# A nanobody against a primase C-terminal helical domain

## The starting interface

The target was a primase alpha helix C-terminal domain protein. All structures and outcomes here were computed, and no binding was measured.

Target sequence: MTMKFLDYLLHGLGEEGGRNVSLTKFVGLLLNKWVDCDIETAYELSQIANNVTPTPLPLEEFDKTFYSIVKAENRKRGIQNG

Starting nanobody: QVQLQESGGGLVQAGGSLRLSCAVSGIDASDDDMYWYRQAPGKQRELVAIIMDDHFKRYADSAKGRFTISRDNTKNTVYLQMDNLKPEDTAVYYCNAFTDQYDYWGQGTQVTVSS

Co-folded model of the target and the binder:
Amino acid sequence: MTMKFLDYLLHGLGEEGGRNVSLTKFVGLLLNKWVDCDIETAYELSQIANNVTPTPLPLEEFDKTFYSIVKAENRKRGIQNG
Amino acid sequence: QVQLQESGGGLVQAGGSLRLSCAVSGIDASDDDMYWYRQAPGKQRELVAIIMDDHFKRYADSAKGRFTISRDNTKNTVYLQMDNLKPEDTAVYYCNAFTDQYDYWGQGTQVTVSS
């Protein structure tokens, strides 16, 4: 898949039933040790992907999901939340 | 060389259970997120489950409450426990290790759920 991040930014998170798991994958890819995107940028990119989704995740669900992934990635890498 | 090998598929009656396994070699499955996808005939491949660590798992709505992703780091193996199977779960199931550095897929294992 040559357009990993671009696919999300252009086409969004997909249809209902899969949006949360798609967001989880996108944010995980941004925050993993290979990309290590800063959290503010990751949030903005993730919101772009959500906003182009035909039926975007509601903001409350989006935020809950986004920050749960931040916590999981920090725990996995042992990084302190500073 | 990286290999992902799925097993555990088969024919099962509706309401039954299957446990899929994905044996991983060439990479450490605990280092990165691991995924299960499925593809039914004539449909696009869809993401079913993610495991980021033992305490962080996410599922598509169609799988919630029935499927459980897990891994055994001592065997470098990822599992998908599928309970209360329905005919609409019939698909080829794929294990995936995916980052911006690599995109590895298994060959898939067929799951067929009869009514």

Residues are numbered sequentially along each chain, without an antibody numbering scheme.

The nanobody lay across the target helix bearing V21, T24 and K25, which it met with Y35 in CDR1, framework residues Y37 and L47, and I50 in CDR2. Further along CDR2, M52 and F56 rested on the target helix containing S68, I69 and A72. CDR3 reached the target's N-terminus and the loop around W34.

Each mutant was built on, and compared with, the template, meaning the best design so far. Every swap was in the nanobody.

## CDR3 and the helical face

D103S, in CDR3, made predicted affinity fall sharply. The aspartate had only grazed target M1, and the mutant could not be placed reliably. So slight a contact did not explain the loss, though the charge may have mattered.

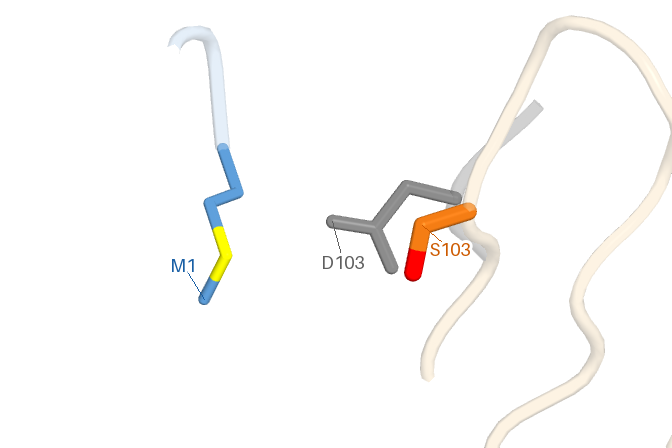
D103S near target M1, with the mutant laid onto the template's pose, the old side chain gray, the new one orange and target residues blue. Only one of the repeated predictions is pictured each time, with dashes for its possible hydrogen bonds; the text follows the consensus of the predictions, so the two can differ.

Y35N, D53E and D100E, one in each CDR, gave a far poorer predicted binder. Y35 had lain against target K25, D53 had formed a salt bridge with R75, and D100 had packed on F5 and V35. No dependable pose remained to show whether losing the ring or lengthening the acids was responsible.

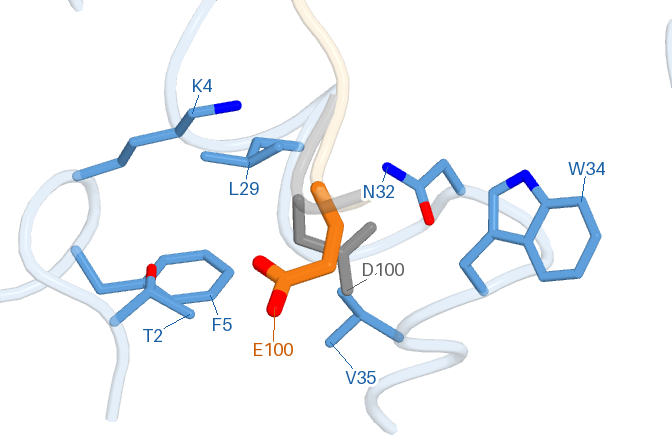
D100E with target T2, K4, F5, L29, N32, W34 and V35.

With D33H in CDR1 and R58N in CDR2, predicted affinity rose. D33 had paired with target K76 but sat close to the like-charged E73, whereas histidine settled against G28. R58 had packed on T24 and hydrogen-bonded to S68; the shorter asparagine hydrogen-bonded to N20 and T24 and packed on V21 and T24. Relief of repulsion and a closer polar fit may both have helped, although nanobody T99 lost its packing on W34. This mutant became the template.

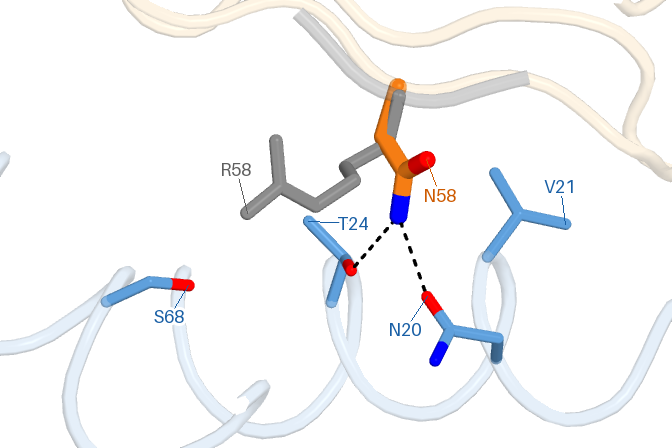
R58N with target N20, V21, T24 and S68.

## CDR2 and its neighbouring loops

F56E and N58T in CDR2, with T99E in CDR3, lowered predicted affinity steeply. F56 had spanned target T24, S68, I69 and A72, a largely nonpolar patch that would be expected to suit a charge poorly. The mutant also gave up the N58 amide, while T99 had only brushed W34. Its pose was too uncertain to separate these effects.

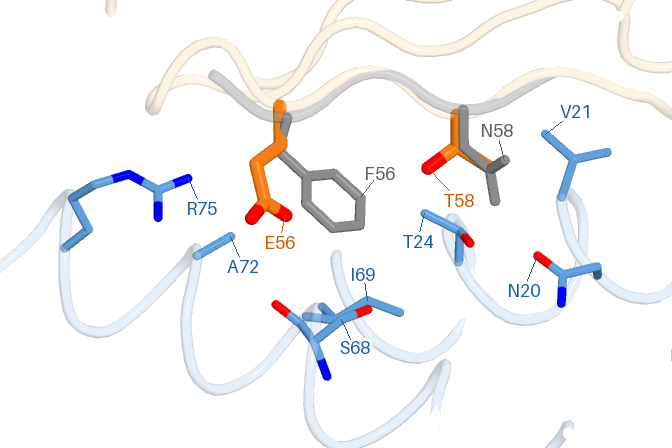
F56E and N58T laid onto the template's pose, with target residues including N20, T24, I69 and A72.

The F56W and N58G mutant was a much poorer predicted binder. It too lacked a credible pose. Tryptophan may have been too bulky between the target helices, and glycine had no side chain for hydrogen bonds to N20 and T24.

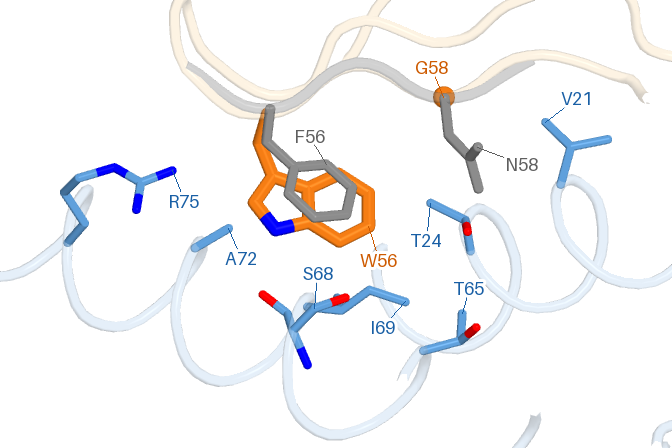
F56W and N58G laid onto the template's pose, with target residues including V21, T24, S68 and I69.

Predicted affinity fell a long way with D32S, Y59S and D100G, spread across the CDRs. Position 32 traded a faint contact with target W34 for one with K76, and position 59 still just reached V21. D100 had packed on W34, but glycine only skimmed W34 and M1, and nanobody I50 lost its packing on V21. These modest changes did not single out a cause.

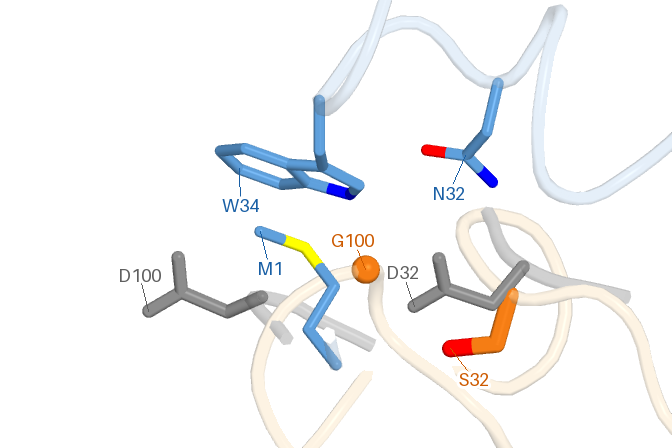
D100G and D32S with target M1, N32 and W34.

Y35L, I50L and D103E also produced a far poorer predicted binder. In the template, Y35 lay on target K25, I50 covered V21, T24 and K25, and D103 now formed a salt bridge with K4. The swaps kept hydrophobicity or charge, yet no reliable pose emerged, suggesting that shape and reach mattered at one or more of these sites.

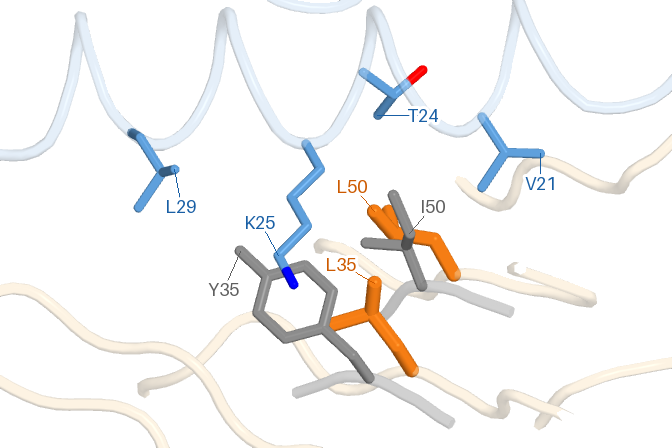
I50L and Y35L with target V21, T24, K25 and L29.

## The loop tips

T99D, in CDR3, left predicted affinity about level. Threonine and aspartate both made only glancing contact with target W34, so the new charge apparently found no partner. The template was kept.

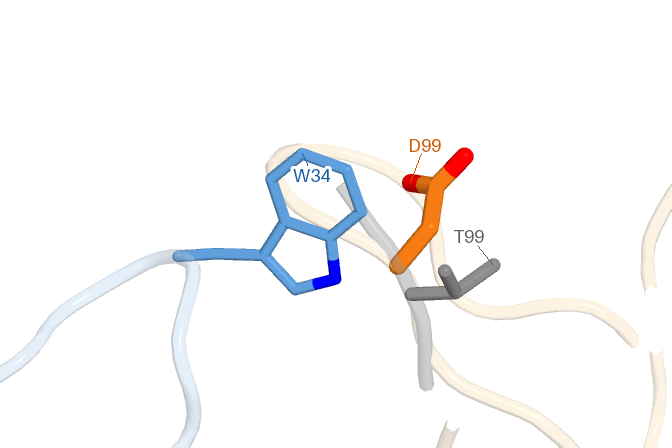
T99D beside target W34.

Y59I in CDR2, with F98W and D103T in CDR3, sent predicted affinity far down. Y59 had hardly met target V21, but F98 had packed on K4 and L29, and D103 had paired with K4. A larger ring and a lost charge could each have disturbed that corner, though the uncertain pose left this open.

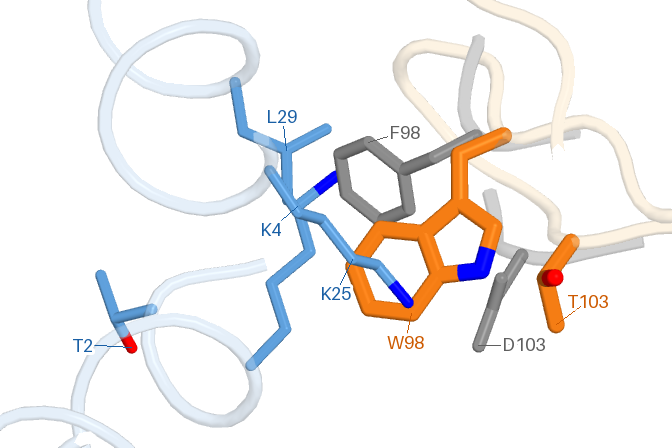
F98W and D103T with target T2, K4, K25 and L29.

D54S, in CDR2, made a better predicted binder. The aspartate had no lasting target contact, whereas serine packed on A72 and K76. Nanobody D53 switched its salt bridge from R75 to K76, and H33 gained a hydrogen bond to the backbone of target G28. A small neutral residue probably let the loop sit closer, outweighing D53's new proximity to E73 and the loss of I50's packing on V21. The swap was carried forward.

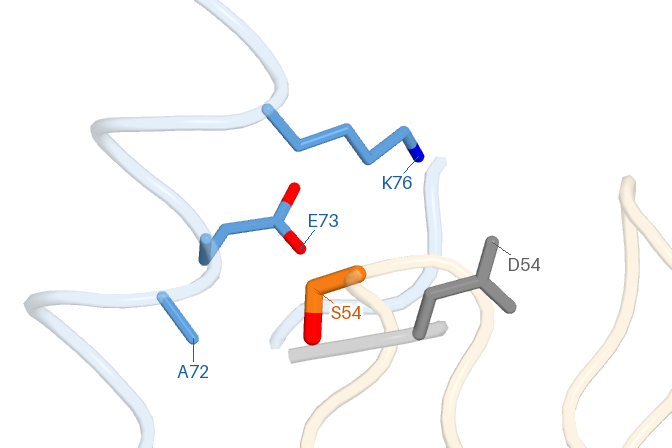
D54S with target A72, E73 and K76, the old nanobody laid onto the new pose.

Predicted affinity rose with F98D, T99D and D100G in CDR3. F98 had packed on target M1, K4 and L29; aspartate instead formed salt bridges with K4 and K25. Position 99, previously without a steady contact, now packed on W34, hydrogen-bonded to it and made a backbone hydrogen bond to N32. G100 gave up the aspartate's packing on W34 and only grazed M1 and L29.

An acid between the lysines made chemical sense, and glycine may have freed the loop to place D99. However, T99D alone had been neutral and D100G had appeared in a poorer mutant, so the credit belonged to the combination, which became the template.

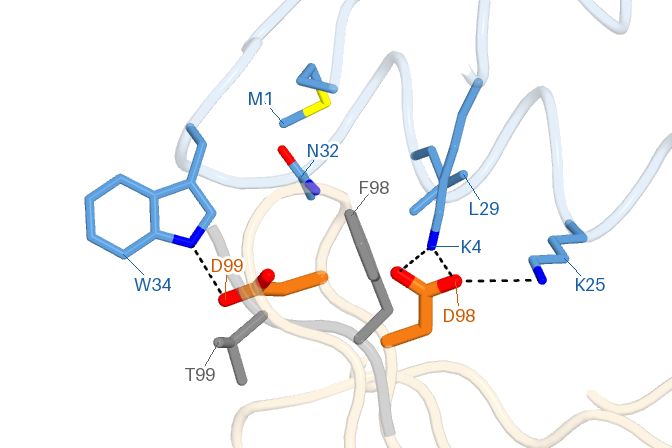
F98D and T99D with target M1, K4, K25, L29, N32 and W34.

## The hydrophobic patch and the periphery

M52L and F56Y, both in CDR2, gave a poorer predicted binder. Leucine kept methionine's contact with target I69 and added T24, while tyrosine lost T24 and hydrogen-bonded to S68. Nanobody H33 lost its hydrogen bond to G28, and D53 moved from packing on K76 to pairing with R75. The loop seemed to have shifted, with the new contacts failing to compensate.

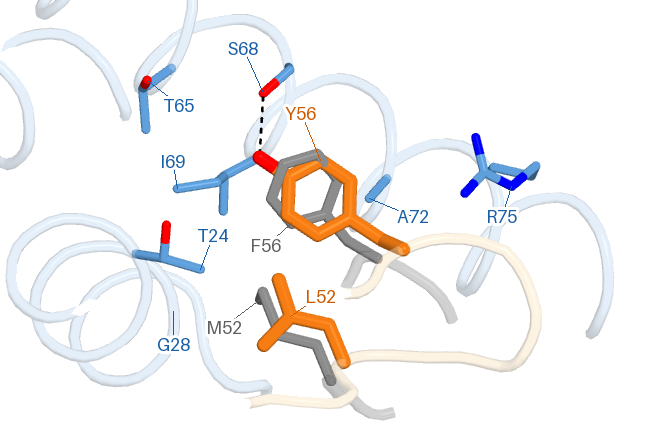
F56Y and M52L with target residues including T24, G28, S68 and I69.

With D28T in CDR1 and Q101P in CDR3, predicted affinity dropped heavily. Neither residue at position 28 held a target contact, and proline packed on W34, which glutamine had only brushed. Elsewhere, H33's hydrogen bond to G28 disappeared and D53 traded K76 for R75. The local contacts did not account for so large a fall.

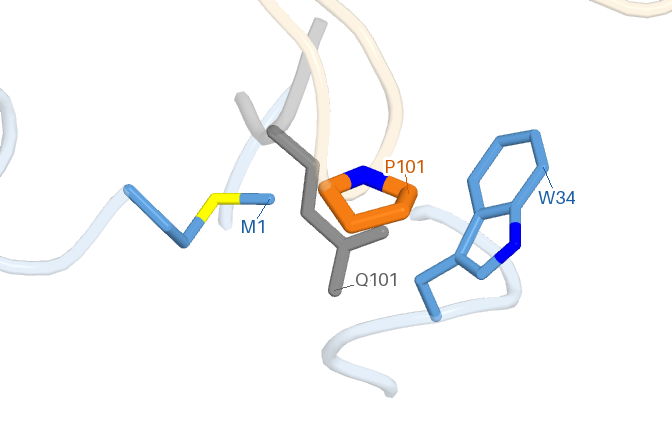
Q101P with target M1 and W34.

Combining M52L, F56Y and Q101P lowered predicted affinity. L52 again reached target T24, Y56 left T24 and hydrogen-bonded to S68, and P101 packed on W34. Nanobody D31 gained a backbone hydrogen bond to K76, but H33's bond to G28 and D53's packing on K76 were lost. Proline made little apparent difference to the CDR2 pair.

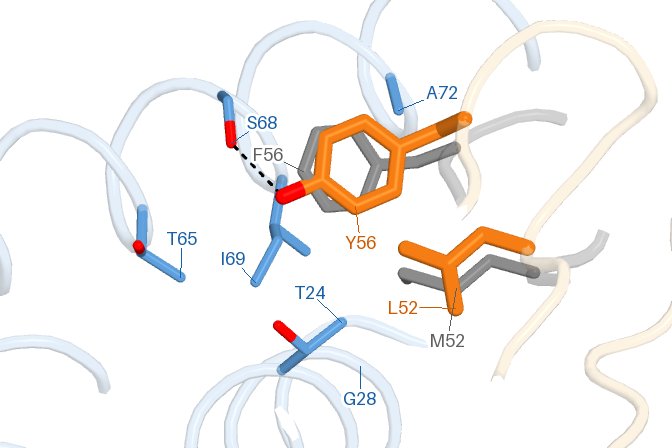
F56Y and M52L with target residues including T24, T65, I69 and A72.

Y35G in CDR1, with N58S and Y59R in CDR2, yielded a far poorer predicted binder. Glycine abandoned target K25, serine kept the packing on V21 and T24 without asparagine's hydrogen bonds, and position 59 remained marginal. Nanobody N96 and D98 made new contacts with K25, but I50 lost T24 and D99 lost its hydrogen bond to W34. Stripping the central helix of its partners was a plausible cause.

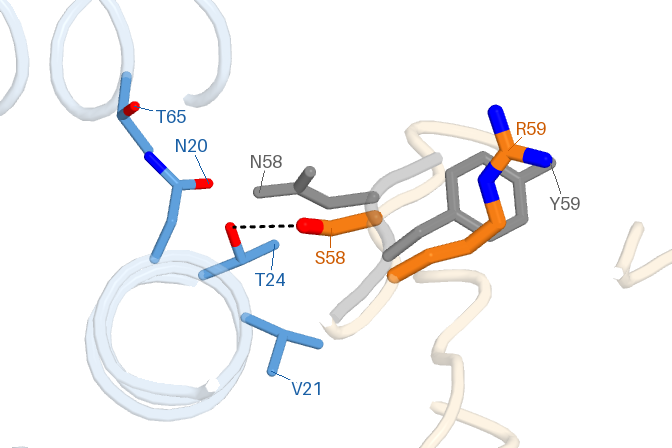
N58S and Y59R with target N20, V21, T24 and T65.

F56Y and Q101P left predicted affinity essentially unchanged. Tyrosine covered the same target patch as phenylalanine, T24 included. Proline only grazed M1, and D99 lost its hydrogen bonds to N32 and W34 at no evident net cost. The template stayed. Since this pair with M52L had fared worse, leucine was the liability in that combination, perhaps because its branched side chain displaced the ring from T24.

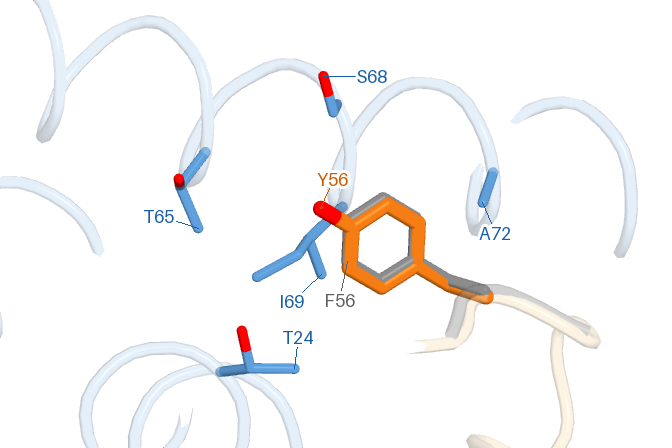
F56Y with target T24, T65, S68, I69 and A72.

Predicted affinity fell sharply with M52L in CDR2 and Y102G in CDR3. Leucine once more added target T24 to I69, and H33 exchanged its hydrogen bond to G28 for one to E73. Position 102 had no stable target contact before or after, so any cost from glycine was probably indirect, perhaps through a looser CDR3.

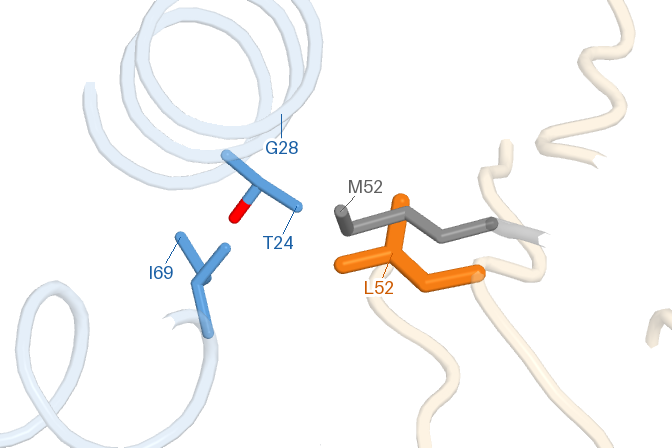
M52L with target T24, G28 and I69.

Y35D, Y59H and G100L, one in each CDR, made a much poorer predicted binder. D35 kept contact with target K25 and added a salt bridge, H59 stayed at the fringe of V21, and L100 packed on M1, F5, L29 and V35, where glycine had done little. Yet H33 left G28 for L29, and M52 left I69 for T24. The attractive new contacts may have come at the price of how the whole nanobody sat.

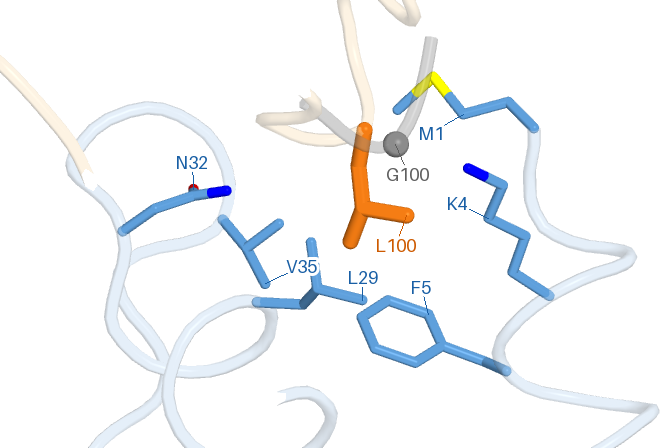
G100L with target M1, K4, F5, L29, N32 and V35.

## What the target wants

The best design carried D33H, D54S, R58N, F98D, T99D and D100G. It was a far better predicted binder than the start, with a confidently modelled interface.

Final nanobody: QVQLQESGGGLVQAGGSLRLSCAVSGIDASDDHMYWYRQAPGKQRELVAIIMDSHFKNYADSAKGRFTISRDNTKNTVYLQMDNLKPEDTAVYYCNADDGQYDYWGQGTQVTVSS

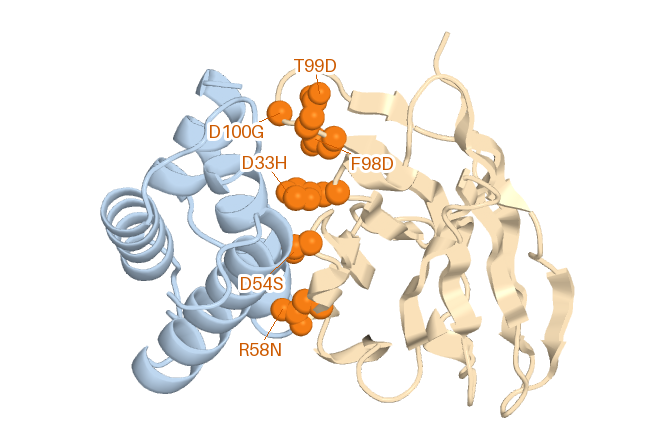
The final complex, with the target pale blue, the nanobody pale orange and side chains that differ from the start as orange spheres.

On the target's central helix, the predictions favored nanobody Y35, L47 and I50 packed around K25, with Y37 hydrogen-bonding to it. They also favored an amide at position 58 for target N20 and T24, and histidine at 33 against G28. Nanobody D61 kept its backbone hydrogen bond to target G17. Every mutant that replaced Y35 or N58 fared far worse, though always with other swaps present.

On the target helix bearing I69 and A72, the predictions favored flexible methionine at nanobody position 52, phenylalanine at 56 (tyrosine was tolerated alongside Q101P), and small, neutral serine at 54, next to a D53 that paired with target K76.

In CDR3, they favored aspartates at 98 and 103 facing target K4, with D98 also reaching K25, and D99 with G100 beside the W34 loop.

The predictions argued against leucine at 52 and against removing the acid at 103. They also advised caution with D28, Y59 and Y102, which contacted the target little or not at all but were replaced only in far poorer predicted binders. Added contacts were no guarantee of higher predicted affinity, and they often accompanied a fall when nanobody H33 lost its hydrogen bond to target G28.